# Fitting a nanobody to a SnoaL-like domain

This site on a SnoaL-like domain-containing protein from Bacillales mixes aromatic and aliphatic side chains with polar groups and exposed backbone. A binder must cover the oily surfaces without leaving buried polar atoms short of hydrogen-bond partners. All structures and outcomes here are model predictions, not experimental results.

Target sequence: MVSKEIRDIIENYLEAYNSFETERMVELLDSDIKFRNISNGETTTETRGIQAFRELAEQSSTMFSSRRQTITDYSVINDKVEVGIDYEGILAVDFPNGLKSGDKLQLKGKTTFKINEGKISLIEDYS

Starting nanobody: EVQLVESGGGLVQPGRSLTLSCAASGFTVSTHYVGWYRQAPGKQRELVALIKGDRINYADSVKGRFTISRDNAKNSIYLQMNSLRPEDTALYYCAKVSITIGLYVTLRPDYWGQGTQVTVSS

Folding the sequences together gives this model.
């Protein structure tokens, strides 16, 4: 069972993401935050520390005119919290593979979080 | 195991039509980005059409001439190619496109079929 304190931290992080508020996302992070993107079982991108995270988050936010991650479920796997995510977004830019500004994306994925002493220390986006 | 098998290519005269088919297994086409790419001799692969759910995207060079469609019961996608031109000559590939979400966002063709040749000549 995921504690209310941990659920609140995760929900605040996603609310800041949905609102394009990068600094509010950063305020929830441990100074040694690790981020990993995992696609088909492989780590495709990894960052460490607040500055690298902020740069990636700011770059990502420019790609969308709207975005929303909605929590579908919580579970605990070892020392991590796994969160099911329904993702919805509208592109603000053209992508190299032929998707264009104004196109909608709808995906299902999951994100794992590790929380140490009220701060997020690990984020892994799975898709 | 993800597999994509294209069929329907051939030699046709300019102005004629062809329909390409792609049968997919190992995933459900209706819930993923799936599409057609083509590679002309000496060129890089390029997107032709992409479909997920009700969303469809076309390359500008084929808009109004090509139509992508999906048959969920057969787990297949199709490309109806009308008013074919010599510059449409290429090896046509079906692809499953993976999209990552969250902080890192990319769209990447991950799985390809072997391709089906379309040749448009007099």
């Amino acid at each position: 069972m995921v504690s209310k304190e941990i659920r609140d931290i995760i929900e605040n992080y996603l609310e800041a993401y949905n609102s394009f508020e990068t600094e509010r996302m950063v305020e929830l992070l441990d100074s040694d935050i690790k981020f990993r993107n995992i696609s088909n079982g492989e780590t495709t991108t990894e960052t460490r520390g607040i500055q690298a995270f902020r740069e990636l988050a700011e770059q990502s936010s420019t790609m969308f005119s709207s975005r929303r991650q909605t929590i579908t479920d919580y579970s605990v796997i070892n020392d991590k919290v796994e969160v099911g995510i329904d993702y919805e977004g509208i592109l603000a830019v053209d992508f190299p593979n032929g998707l264009k500004s104004g196109d909608k994306l709808q995906l299902k994925g999951k994100t794992t979080f590790k929380i140490n002493e009220g701060k997020i220390s690990l984020i892994e986006d799975y898709s | 195991e993800v597999q994509l098998v294209e069929s329907g290519g051939g030699l046709v005269q300019p102005g004629r039509s062809l329909t390409l088919s792609c049968a997919a297994s190992g995933f459900t086409v209706s819930t993923h980005y799936v599409g057609w790419y083509r590679q002309a001799p000496g060129k890089q692969r390029e997107l032709v059409a992409l479909i997920k759910g009700d969303r469809i995207n076309y390359a500008d060079s084929v808009k109004g001439r090509f139509t992508i469609s999906r048959d969920n019961a057969k787990n297949s996608i199709y490309l109806q190619m009308n008013s074919l031109r010599p510059e449409d000559t290429a090896l046509y590939y079906c692809a499953k496109v993976s999209i990552t979400i969250g902080l890192y966002v990319t769209l990447r063709p991950d799985y390809w079929g072997q391709g089906t040749q379309v040749t448009v000549s007099s």

Numbering runs sequentially along each chain, not by an antibody scheme. The binder's CDR3 makes most of the starting interface, reaching target helices, strands and the F95–L99 loop. Each variant is compared with the parent sequence, the best design up to that point.

## T100V

Binder T100, in CDR3, rests against target N37, and valine replaces its hydroxyl with a methyl. The model rates this variant less likely to bind, so threonine stays. No reliable pose emerges to show new contacts. Since the two residues are similar in size, the hydroxyl may matter beside the target's polar amide.

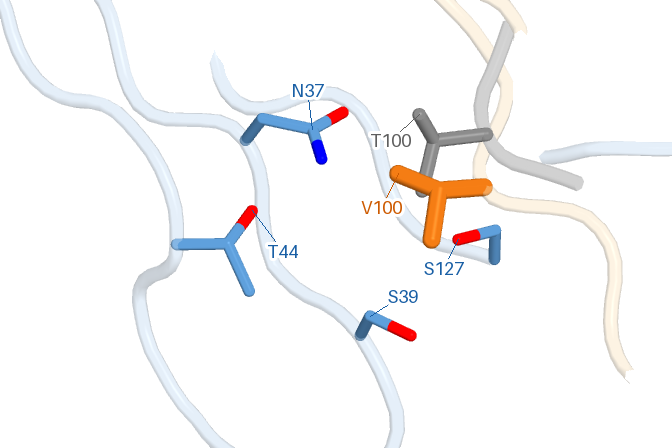
T100V near target N37, S39, T44 and S127, with the old side chain gray, the new one orange and target residues blue. Each close-up shows one of several predicted models, with close polar atoms joined by dashes; some don't hold up in repeat predictions, and the text doesn't count them.

## S98N

Binder S98, in CDR3, grazes target N40, and asparagine offers a longer polar side chain. Predicted binding is about as likely as before, and the parent sequence stands. N98 hydrogen-bonds to target S39, while binder Y104 moves from target F35, N37 and T45 to Q59, S60 and M63. These gains and losses may cancel.

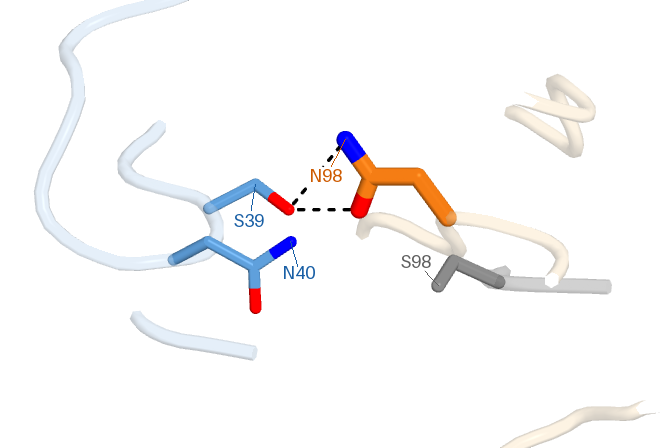
S98N beside target S39 and N40.

## L103R

Binder L103 sits among target F35, F53, L56 and A57, its backbone hydrogen-bonding to S60 and D125. With arginine here, the model finds binding about equally likely, and leucine is retained.

The pose changes, however. R103 forms a salt bridge with target D125, lies against Y17, Q69 and Y87, and hydrogen-bonds to Q69, T111 and the backbones of K110 and Y126. Its own backbone bonds to target Y17. This polar network plausibly compensates for the lost hydrophobic packing.

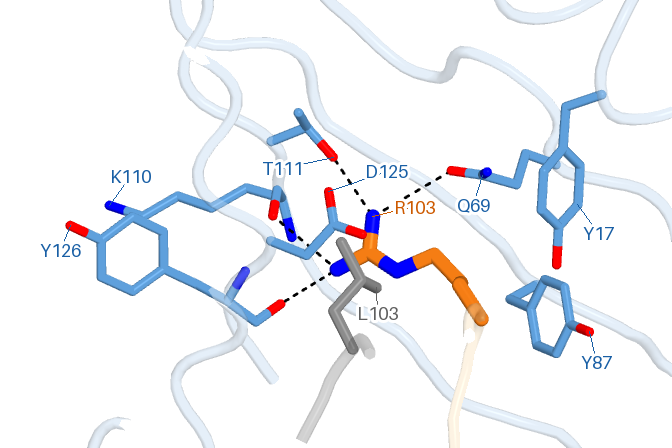
L103R, with the old binder laid onto the new pose, among target Y17, Q69, Y87, T111 and D125.

## R108T

Binder R108, in CDR3, only brushes target N97. Threonine shortens it and removes its charge. The computed likelihood of binding holds steady, and the substitution is not kept. T108 stays at the fringe of target N97, and binder S98 gains a hydrogen bond to target N40. The charge appears dispensable.

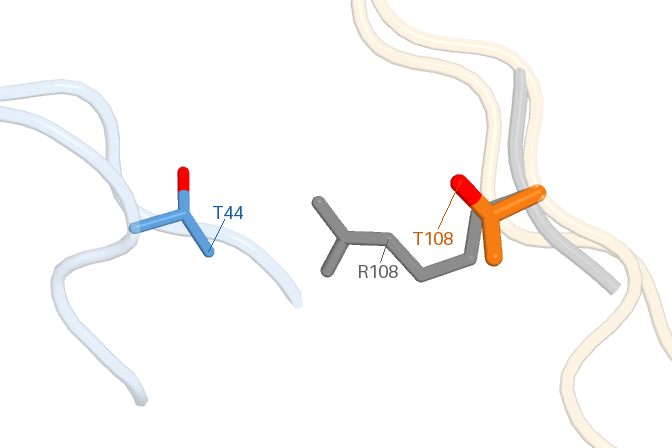
R108T near target T44.

## R108K

Lysine preserves the positive charge of binder R108, which skims target N97. This variant is neither more nor less likely to bind, by the model, so arginine remains. K108 makes the same marginal contact, suggesting that the position is too peripheral to discriminate among these side chains.

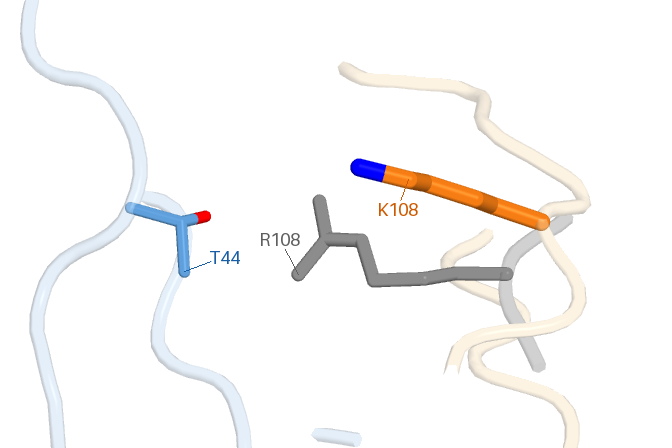
R108K near target T44.

## N57H

Binder N57, in CDR2, has no persistent target contact and becomes histidine. The model sees essentially no change in the chance of binding, and the parent sequence is kept. H57 and binder I101 both gain contact with target L105, and the backbone of binder G102 bonds to target S60. Why these additions bring no benefit is unclear.

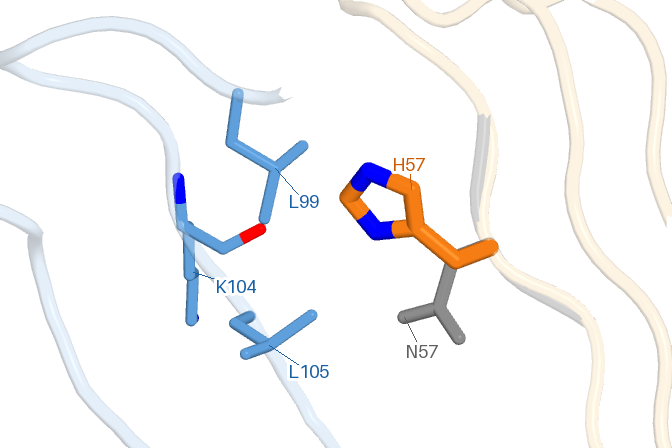
N57H, with the old binder laid onto the new pose, near target L99, K104 and L105.

## Y58H

Binder Y58, also without a stable target contact, takes the smaller ring of histidine. Binding remains about as likely in the prediction, and tyrosine stays. H58 finds no steady partner either, which probably explains the indifference, although binder N57 now meets target L99.

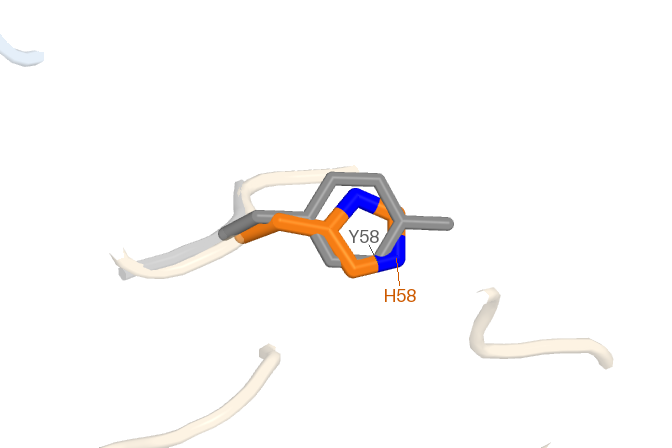
Y58H, with the old binder laid onto the new pose and no target residue close enough to draw.

## V105K

Binder V105, in CDR3, lies against target F64. Lysine replaces its compact hydrocarbon with a long, charged chain. By the model, the variant is far less likely to bind, and it is dropped. Its pose is too uncertain to assign contacts. A likely cause is the cost of stripping water from a charge beside an aromatic surface, perhaps worsened by crowding.

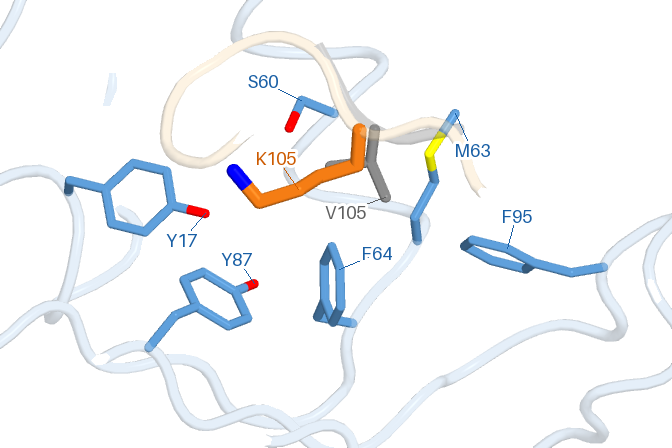
V105K among target Y17, S60, M63, F64, Y87 and F95.

## L107Y

Binder L107 touches target F95, N97 and L99, and its backbone hydrogen-bonds to N97. Substituting tyrosine makes the design more likely to bind, by the model, and this becomes the parent sequence.

Y107 keeps the contacts with target F95 and L99, while its side chain bonds to the backbone of N97. Tyrosine seems to suit the loop's mixed chemistry, offering a ring to the hydrophobic side chains and a hydroxyl to the main chain.

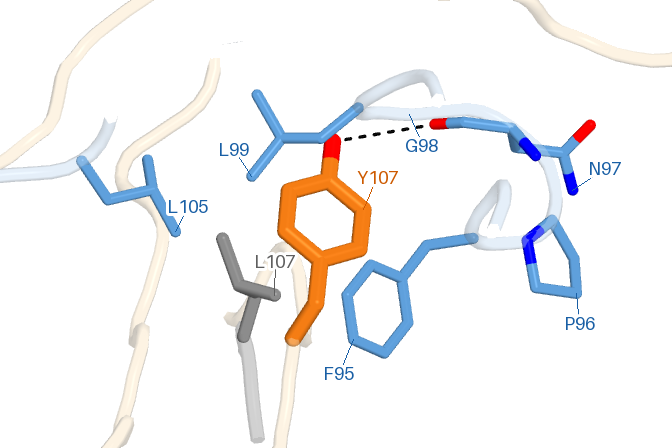
Binder L107Y beside the target's F95–L99 loop and L105.

## R55T

Binder R55, in CDR2, leans on target Q106 and is shortened to threonine. The model judges this variant more likely to bind, so T55 joins Y107 in the parent sequence.

T55 only grazes target Q106, L107 and K108, so added contact does not explain the gain. Removing a bulky positive residue near target K108 may ease repulsion or let CDR2 settle against the strand.

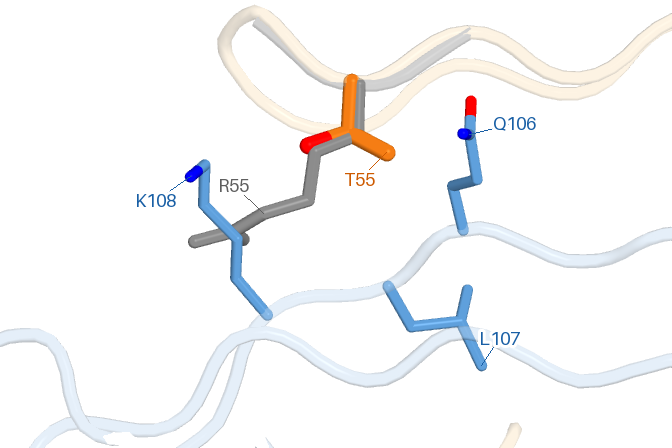
R55T, with the old binder laid onto the new pose, beside target Q106, L107 and K108.

## I99V

Binder I99 contacts target L107, and valine trims it by one carbon. Predicted binding becomes less likely, so isoleucine stays. V99 still reaches target L107 and adds a backbone hydrogen bond to target S127, while binder T100 loses its contact with S127. The new bond may not repay the loss of hydrophobic bulk.

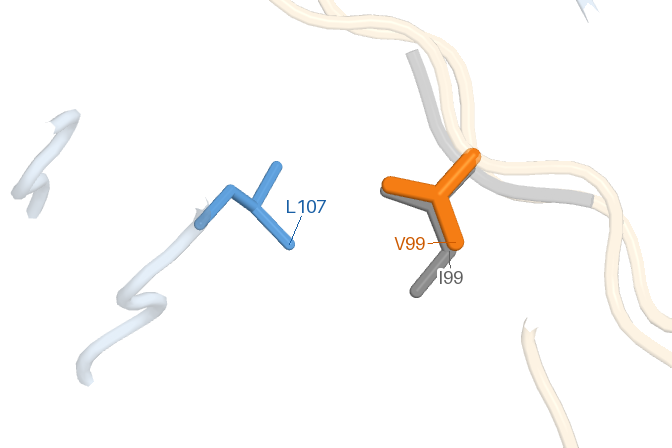
I99V beside target L107.

## Y107I

Binder Y107 covers target F95 and L99 and bonds to the N97 backbone. Isoleucine offers a branched hydrocarbon instead. The variant is less likely to bind in the model and is set aside. I107 still meets target F95 and L99, but the hydrogen bond disappears, as does binder T100's contact with target S127. Hydrophobic contact alone appears to serve this loop less well.

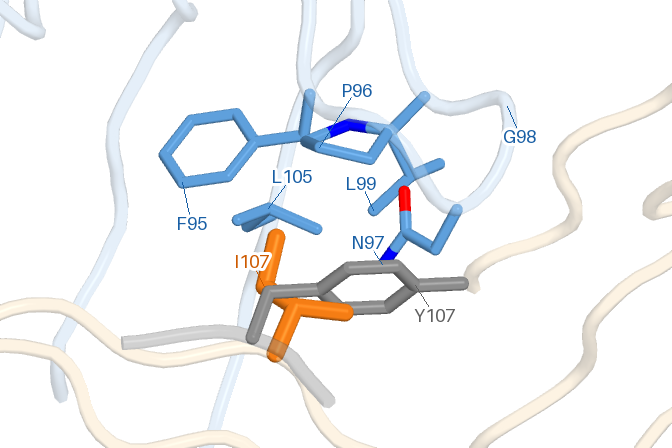
Y107I beside the target's F95–L99 loop and L105.

## Y107L

Binder Y107, with its ring on target F95 and L99 and its hydroxyl at the N97 backbone, reverts to leucine with T55 present. The model again finds binding less likely, and tyrosine is retained.

The leucine touches target F95, L99 and L105 without bonding to N97. Binder L47 and T100 also lose contact with target G98 and S127, respectively. The substitutions here all favor tyrosine, though none separates the value of its ring from that of its hydroxyl.

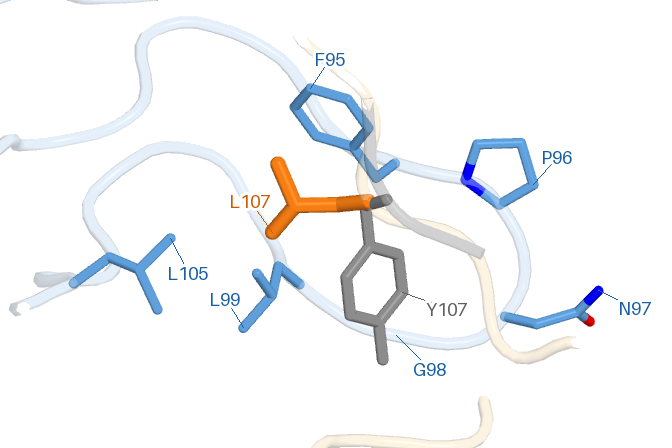
Y107L beside the target's F95–L99 loop and L105.

## S98N with T55 and Y107

In the current parent sequence, binder S98 has no consistent target contact. Changing it to asparagine now makes the design far more likely to bind, by the model, and the substitution is carried forward.

N98 itself has no steady target partner. Elsewhere, the backbone of binder T31 bonds to target N40, binder T55 meets target L107, and binder I99 reaches target L105. Binder L47 and T100 give up packing against target G98 and S127, and binder L103 loses its backbone bond to target D125. The effect is probably indirect, perhaps through the shape of CDR3. Since the same substitution is neutral in the starting design, its benefit appears to depend on T55, Y107 or both.

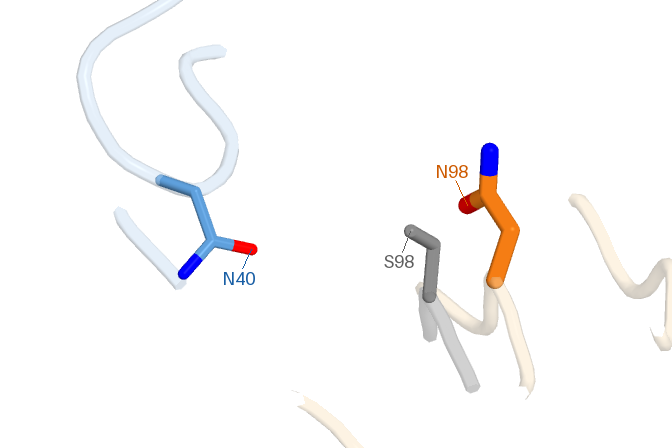
S98N near target N40.

## I101V

Binder I101 nestles among target F64, Y87, L105 and L107. Shortening it to valine leaves the variant less likely to bind, according to the model, and the parent sequence stands. V101 keeps target Y87 and L107 but loses F64 and L105, while binder L103 regains its backbone bond to target D125. Isoleucine's extra carbon probably helps span this hydrophobic cluster.

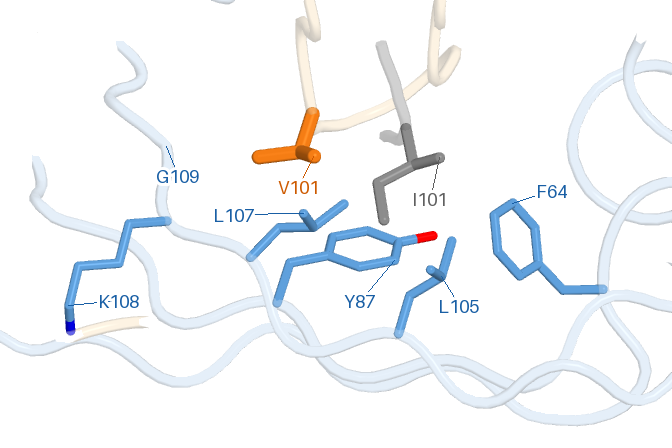
I101V among target F64, Y87, L105 and L107.

## R55T, S98N and L107Y together

The best design carries these three substitutions and is predicted to be far more likely to bind than the starting nanobody, with a confidently modelled interface.

Final sequence: EVQLVESGGGLVQPGRSLTLSCAASGFTVSTHYVGWYRQAPGKQRELVALIKGDTINYADSVKGRFTISRDNAKNSIYLQMNSLRPEDTALYYCAKVNITIGLYVTYRPDYWGQGTQVTVSS

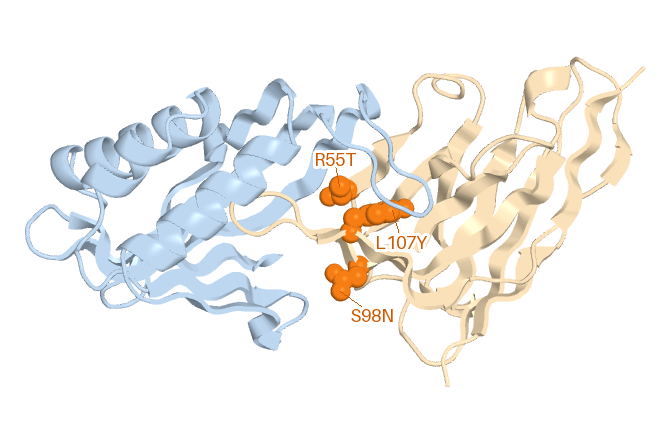
The final complex, with the target pale blue, the binder pale orange and the side chains from R55T, S98N and L107Y as orange spheres.

## What this target wants

The predictions favor a largely hydrophobic CDR3. Binder I99 and I101 cover target L105 and L107, with I101 extending to F64 and Y87. Binder L103 and Y104 gather around target F35, and binder V105 meets target M63, F64 and F95. Backbone hydrogen bonds from binder G102 and L103 to target Y17 and S60 accompany this packing.

Around that core, the model prefers tyrosine at binder position 107, where it can both cover and hydrogen-bond to the target loop. It favors threonine over arginine at 55 and, with those two in place, asparagine at 98. Binder positions 57, 58 and 108 tolerate the substitutions tried without benefit, as does 103 with arginine in a different pose.

The predictions argue against lysine at binder position 105, valine at 99, 100 or 101, and leucine or isoleucine at 107. They favor judging each substitution in its current sequence context, because extra contacts alone do not reliably make predicted binding more likely.